Student: Which surface of the target does this binder cover?

Tutor: The target is a polymerase nucleotidyl transferase domain-containing protein from Curtobacterium. The 70-residue helical minibinder covers a helix with exposed hydrophobic side chains, a neighbouring strand and several acidic residues. The structures and outcomes here are all computed predictions, untested by experiment.

Student: The target sequence is: MALVSPGSLIRAARDDIAMSLEDLAVGVSISTEAVRQYEEDVVCPSPQVLALMLTAARLRSSIPLALHARSILALAERYRLTDVRVFGSAVHGRDTERSDIDLLVSLAPGATLFDLGGFAHEVEQLTGFPVDLLVEDHDLAHDPNFGHVVDDAVRL

The starting binder is: MSEMDLYQKYLYKKVKRYAKGKGKDLVKEIVKSYFKPLKKEISENGKYTNDKLEKMEDDLIKDVKEKLGV

Structure prediction before any mutation:
Amino acid sequence: MALVSPGSLIRAARDDIAMSLEDLAVGVSISTEAVRQYEEDVVCPSPQVLALMLTAARLRSSIPLALHARSILALAERYRLTDVRVFGSAVHGRDTERSDIDLLVSLAPGATLFDLGGFAHEVEQLTGFPVDLLVEDHDLAHDPNFGHVVDDAVRL
Amino acid sequence: MSEMDLYQKYLYKKVKRYAKGKGKDLVKEIVKSYFKPLKKEISENGKYTNDKLEKMEDDLIKDVKEKLGV
């Protein structure tokens, strides 16, 4: 299993907006060498420093979604959820640092509705973004426009 | 957080999505539809009494309506 490192997340965020290593360093008031060391995983940033750097790099929700995709799929299996798909702004490249991660799942045999709350929470903890979790069988019954979500959804 | 707390958090987001776009009288129906399978499963395994489950459902409907301003 490939693990997402703090450094890879920082680098992915600043590359996404074409921010130079020097611009990020200025933005968070640390040396370029320190930023380099964080990105290369030579030094592990504190949670506070990591949050500062990701905020400055304007980390958008689809980046940790993509980087953690395999871990999210493993969590889904643990919570008896299947057919994990992404929908919403991330599919169209319009997600921002303020966007939710929008996921669509199906329930496997033995799943309970408590599994939905647990899964959503763990994905929020893993990615740092709020999760909006829809259930294909259940949510379709409540929203005649749900079909647009299903049509737009892509496999994680 | 307890598993019920995490489920309530999940359900609030669900109702917020549907009630905001569809009218406020759906809040009760949405909550009941999501809670109905849970009530059946939990009642069968004896974890909560039926009276307790009904109160939890009523409290959840009230809380969601308050947060949505209905």

Binder K13 forms a salt bridge with target E124 and a hydrogen bond to the V131 backbone. Binder Y34 rests against target H138 and H142 and hydrogen-bonds to D139. Any binding penalty from K13→Q with Y34→I?

Tutor: Yes, a large predicted penalty, so the starting design remains the incumbent, our best so far. The variant cannot be placed reliably. Losing either the charge or the tyrosine's ring and hydroxyl could be responsible.

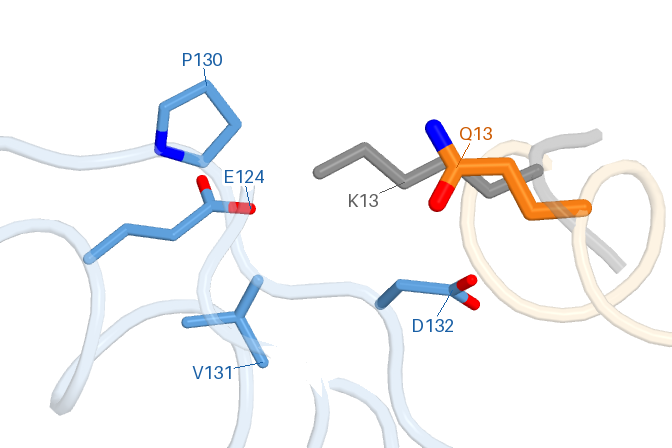
K13→Q near target E124, V131 and D132, with the old side chain gray, the new one orange and target residues blue. In every panel, a dashed line is a polar contact in that particular model; some don't hold up in repeat predictions, and the text doesn't count them.

Student: Binder E3 touches target F114, and binder Y7 lies against L113 and F114. How does E3→Y with Y7→D look for binding?

Tutor: Poor; predicted binding deteriorates sharply, and no trustworthy bound arrangement emerges. Putting aspartate against a hydrophobic patch is plausibly costly, though either substitution could contribute.

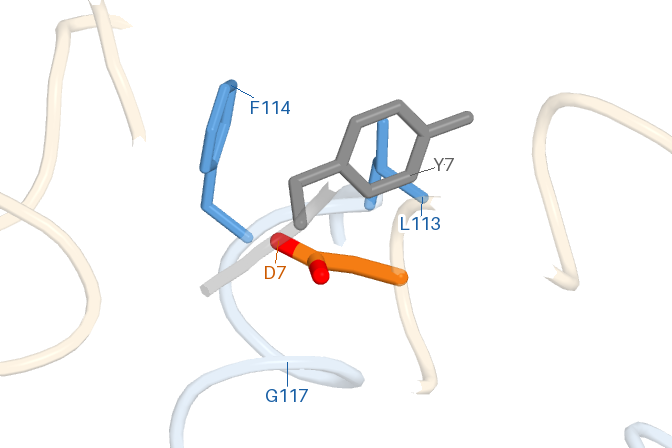
Y7→D beside target L113, F114 and G117.

Student: How would you characterise the impact on the bound state of E3→F alone, next to target F114?

Tutor: The modelled bound state is strongly destabilised. Pairing aromatic rings sounds attractive, but the binder's placement becomes uncertain, and the contacts do not explain why.

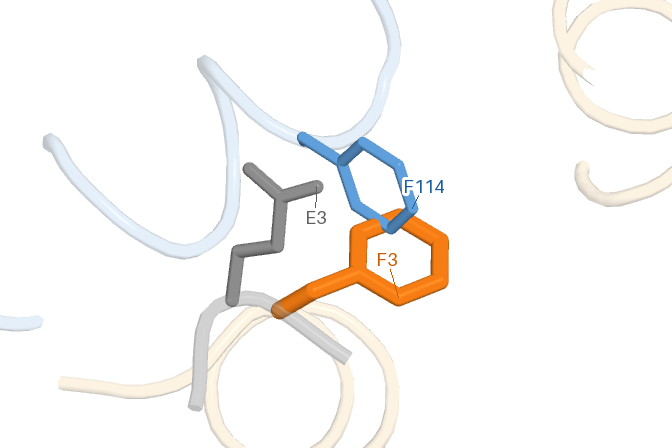
E3→F near target F114, with the variant laid onto the earlier design's pose.

Student: Binder L6 sits against target G117 and H121, while binder K22 has no lasting contact. Would L6→V with K22→S hurt how this binder sticks?

Tutor: No, no real effect is predicted, and the incumbent stays. V6 keeps both partners. The binder shifts, gaining a hydrogen bond from its N50 to the target L113 backbone and losing one from its K14 to the L133 backbone. Such exchanges may cancel.

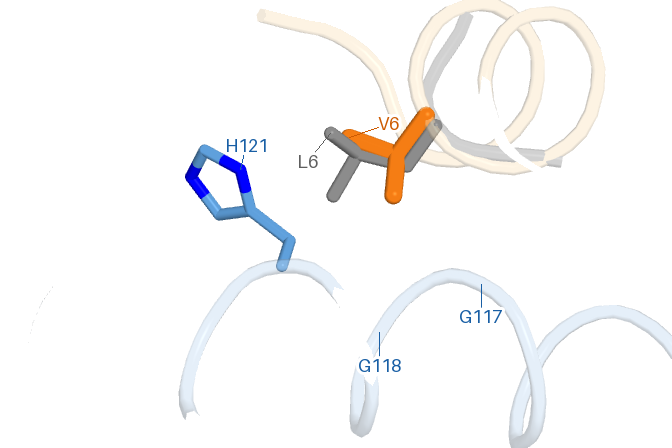
L6→V beside target G117, G118 and H121.

Student: Binder Y10 contacts target L116 and L133 and hydrogen-bonds to the L133 backbone; binder E41 touches T112. Is the interaction likely to be reinforced by Y10→L with E41→H?

Tutor: No, it is predicted to be severely undermined, with no dependable pose. Leucine lacks tyrosine's reach and hydroxyl, which may matter, but E41→H could share the blame.

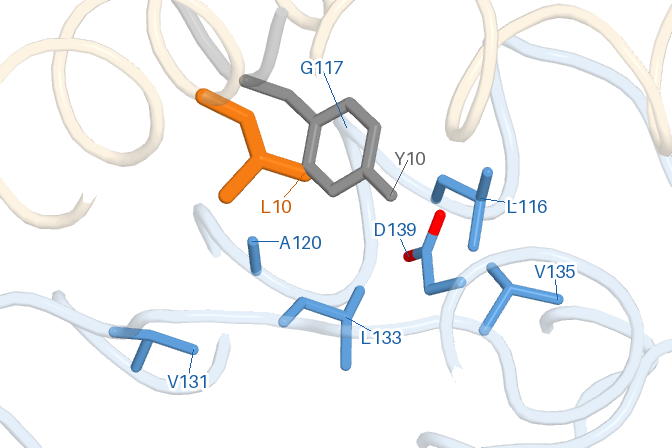
Y10→L among target L116, G117 and L133.

Student: Binder R17 pairs with target D132 and touches L134. Binder Y18 hydrogen-bonds to target D139 and also contacts D143. Could R17→L with Y18→D weaken the interaction?

Tutor: Yes, it is expected to weaken. The new contacts are uncertain, but removing a positive charge and adding a negative one probably suits this acidic surface poorly.

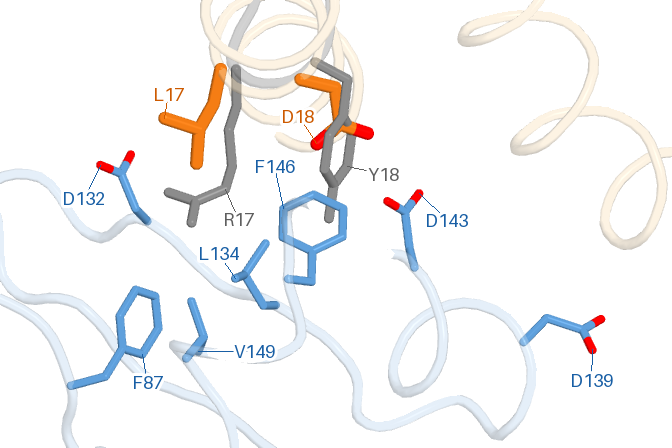
R17→L and Y18→D near target D132, L134, D139 and D143.

Student: Any binding penalty from L6→F with E41→R, where the leucine meets target G117 and H121 and the glutamate meets T112?

Tutor: Yes, a predicted penalty, and the binder has no well-defined position. Phenylalanine might crowd the target helix, although its effect cannot be separated from the charge reversal.

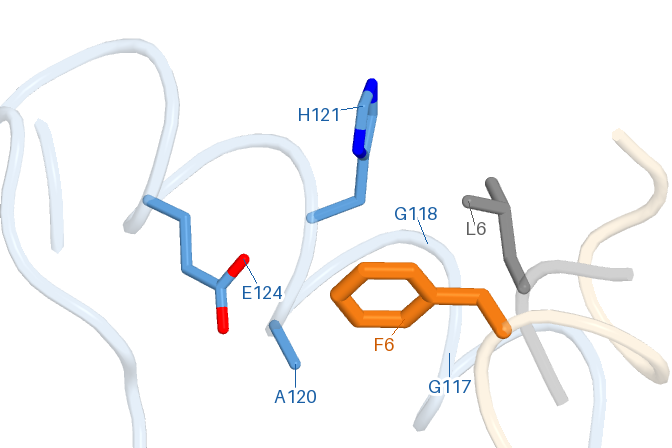
L6→F beside target G117, G118 and H121.

Student: How does E3→Y with L6→F look for binding, changing the residues against target F114 and against G117 and H121?

Tutor: Poor; computed binding deteriorates greatly, leaving no reliable contacts to inspect. Every design so far with an aromatic at either position fares worse, suggesting that rings fit badly there, though only E3→F is isolated.

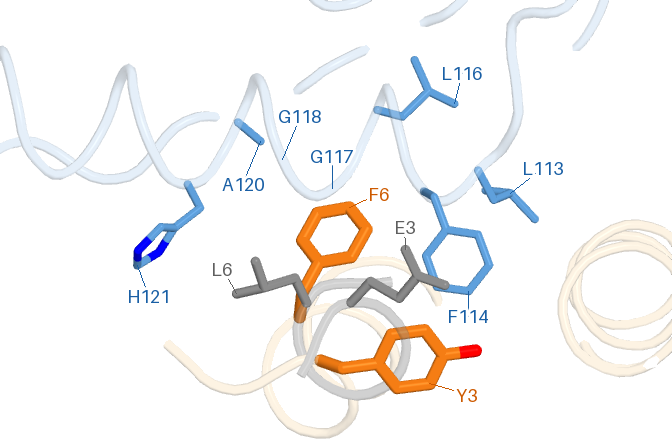
L6→F and E3→Y near target F114, G117 and H121.

Student: Binder I30, in the second helix, makes no persistent target contact. How would you characterise the impact of I30→L on the bound state?

Tutor: It is essentially unaltered in the prediction. L30 reaches target H142, apparently adding too little to displace the incumbent.

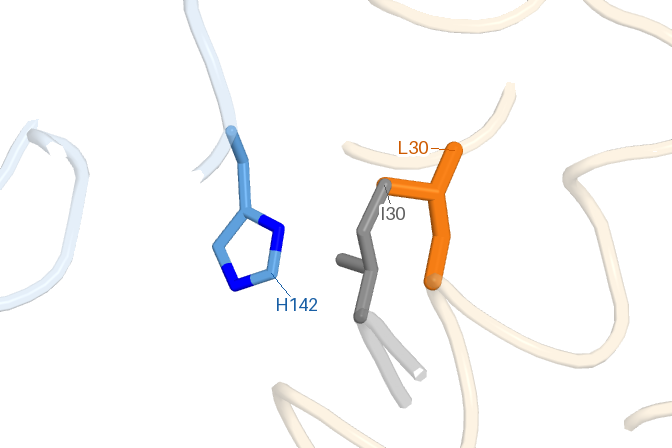
I30→L beside target H142.

Student: Binder K13 engages target E124 and the V131 backbone, while E57 in the binder's third helix has no steady partner. Would K13→R with E57→Q hurt how it sticks?

Tutor: No, it is predicted to help greatly, and this becomes the incumbent. The pose shifts: R13 keeps the backbone bond and forms salt bridges with target D100 and D132 instead of E124. Binder R17 gains target D102 and F146, while Q57 only grazes H138. Arginine's broad charged group probably suits the clustered aspartates, though the substitutions arrive together.

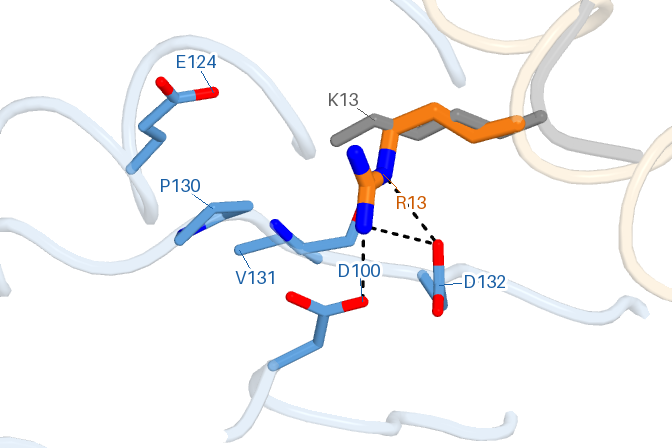
K13→R among target D100, E124, V131 and D132.

Student: Binder M4, in the first helix, leans on target F114. Is the interaction likely to be reinforced by M4→L?

Tutor: Yes, reinforcement is predicted, and L4 joins the incumbent. It still contacts F114, while binder N50 loses a hydrogen bond to the target A111 backbone. The contacts do not explain the gain; perhaps the less flexible leucine costs less to hold in place.

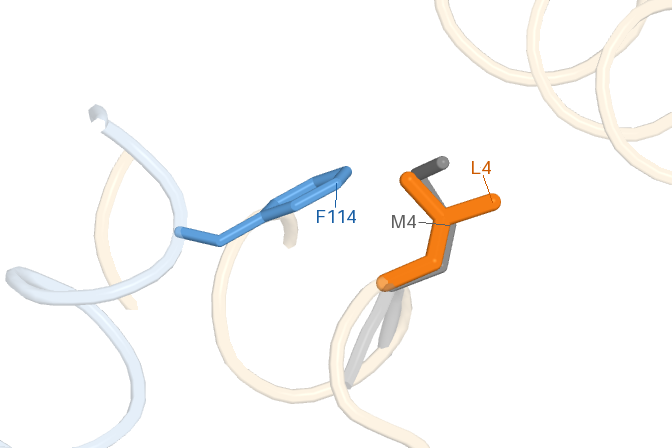
M4→L beside target F114.

Student: Binder L6 contacts target G117 and H121, and Y48, in a binder loop, has no regular partner. Could L6→R with Y48→V weaken the interaction?

Tutor: Unlikely; it is predicted to strengthen, and both are carried forward. R6 keeps the same partners, V48 meets target F114, and binder Y18 moves its hydrogen bond from target D139 to D143. Valine may help enclose F114, but neither substitution can take sole credit.

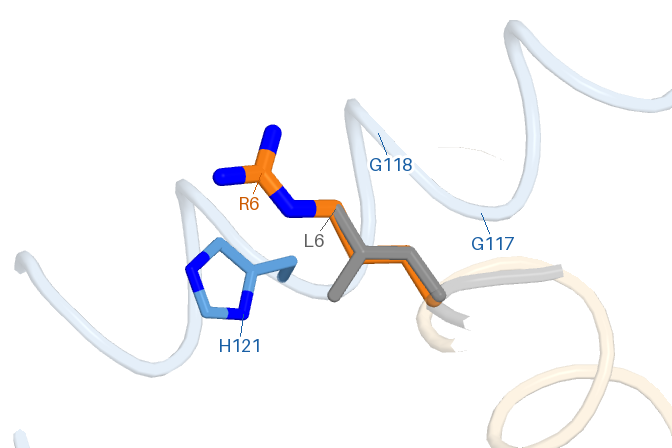
L6→R beside target G117, G118 and H121.

Student: Binder R17 now bridges target D102 and D132 and touches F146, while binder V48 contacts F114. Any binding penalty from R17→G with V48→T?

Tutor: Yes, a penalty is predicted. G17 has no lasting target contact, whereas T48 still meets F114. The lost salt bridges are a likely cause, although glycine can also loosen a helix and threonine brings polarity to a hydrophobic contact.

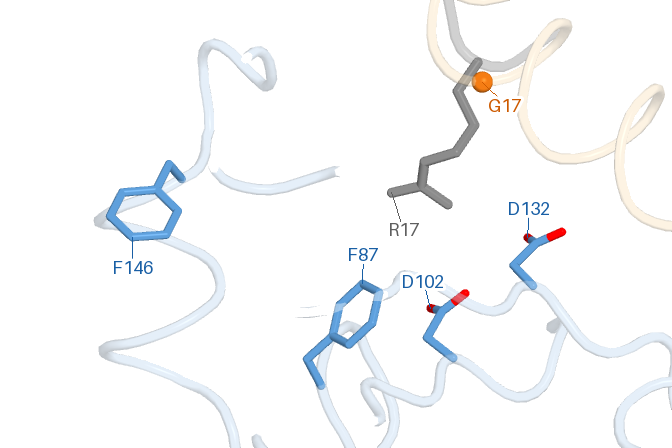
R17→G near target F87, D102, D132 and F146.

Student: Binder Y18 hydrogen-bonds to target D143 and lies against it, N145 and F146. How does Y18→L look for binding?

Tutor: Unremarkable, with predicted binding about unchanged, so the incumbent stays. L18 keeps N145 and F146 but gives up D143, suggesting that the hydrogen bond is dispensable.

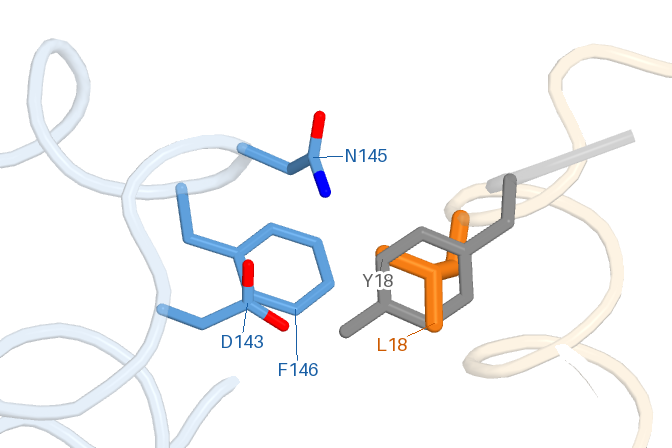
Y18→L beside target D143, N145 and F146.

Student: Binder K14 touches target L134 and forms a salt bridge with D139; binder L53 covers L113 and F114. How would you characterise the impact of K14→H with L53→F?

Tutor: The modelled bound state is greatly destabilised. H14 touches L134 and L140 but loses the salt bridge. F53 retains only F114, and binder L4 and V48 both lose contact with that ring. Lost charge pairing and crowding around F114 are both plausible causes.

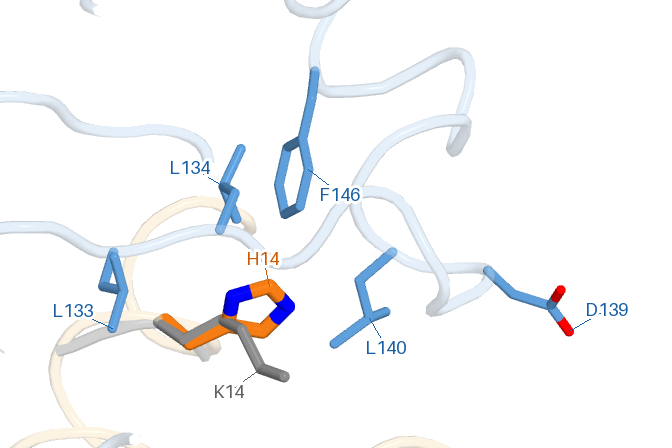
K14→H near target L134, D139 and L140.

Student: Binder Y7 rests on target L113 and F114, while binder R13 holds D100, D132 and the V131 backbone. Would Y7→W with R13→M hurt how it sticks?

Tutor: Yes, it is predicted to hurt badly. W7 keeps its partners, but M13 merely brushes its neighbours, without the salt bridges or hydrogen bond. Binder V48 and N50 also lose contacts, so tryptophan's bulk may compound the loss of arginine.

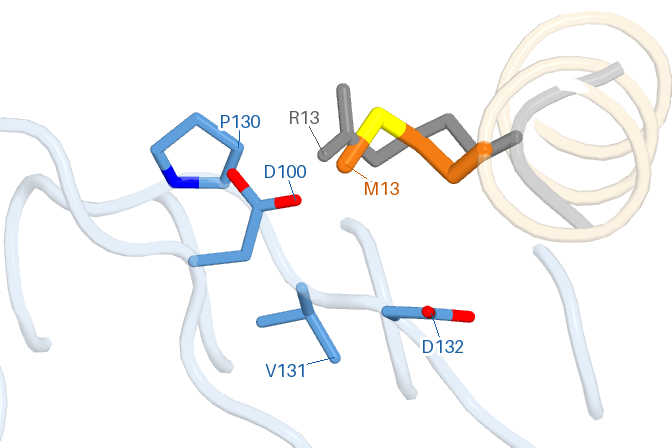
R13→M beside target D100, P130, V131 and D132.

Student: Binder Y18 meets target D143, N145 and F146, and binder Q57 now touches L113. Is the interaction likely to be reinforced by Y18→M with Q57→E?

Tutor: No, the prediction leaves it much as is, and the incumbent stands. M18 keeps N145 and F146. E57 still touches L113, although it lies near the like charge of target D139. That tolerance suggests the earlier large gain comes mainly from K13→R.

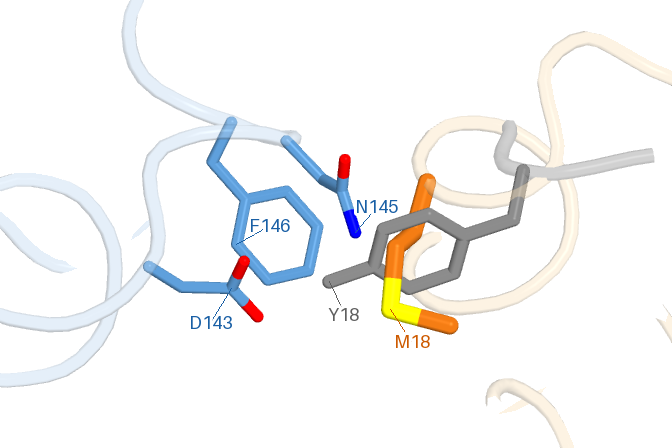
Y18→M beside target D143, N145 and F146.

Student: Could R13→L alone weaken the interaction, at the position that engages target D100, D132 and the V131 backbone?

Tutor: Yes, weakening is predicted. L13 only skims target P130, V131 and D132, and binder Y18 loses F146. Together with the glutamine and methionine designs, this suggests that position 13 needs a positive charge.

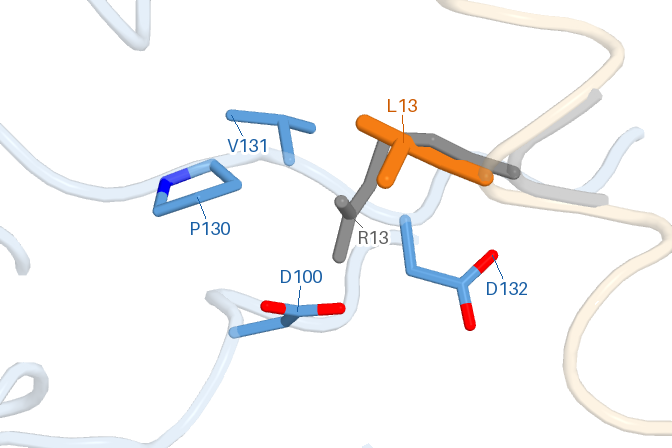
R13→L beside target D100, P130, V131 and D132.

Student: Which design is best overall?

Tutor: The incumbent carrying M4→L, L6→R, K13→R, Y48→V and E57→Q. It is predicted to bind far better than the start, with a confidently modelled interface. Its sequence is: MSELDRYQKYLYRKVKRYAKGKGKDLVKEIVKSYFKPLKKEISENGKVTNDKLEKMQDDLIKDVKEKLGV

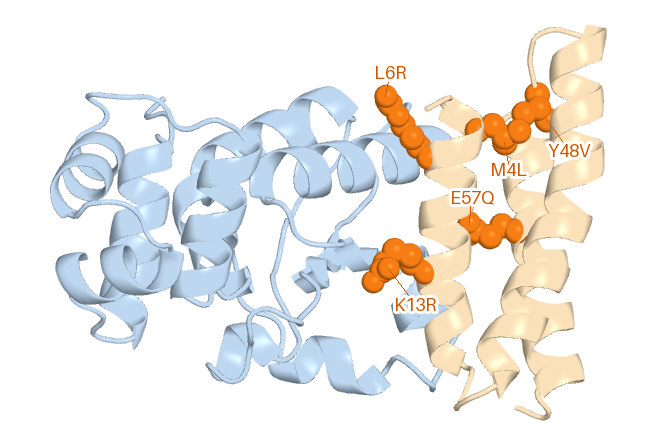
The whole final complex, with the target pale blue, the binder pale orange and side chains that differ from the start as orange spheres.

Student: What does this target want from a binder?

Tutor: The predictions favor positive side chains along the binder's first helix: R13 facing target D100 and D132, R17 facing D102 and D132, and K14 facing D139. The evidence is most direct for R13. They also favor hydrophobic cover over target L113 and F114, supplied by binder L4, Y7, V48 and L53, with binder Y10 against target L116 and L133.

Binder position 18 accepts tyrosine, leucine or methionine, and position 6 accommodates leucine, valine or arginine. The predictions argue against phenylalanine at 3 and uncharged residues at 13. With less certainty, since these substitutions come in pairs, they also discourage removing the charge at 14 or 17, placing aspartate at 7 or 18, shortening Y10, and adding bulkier rings at 6, 7 or 53.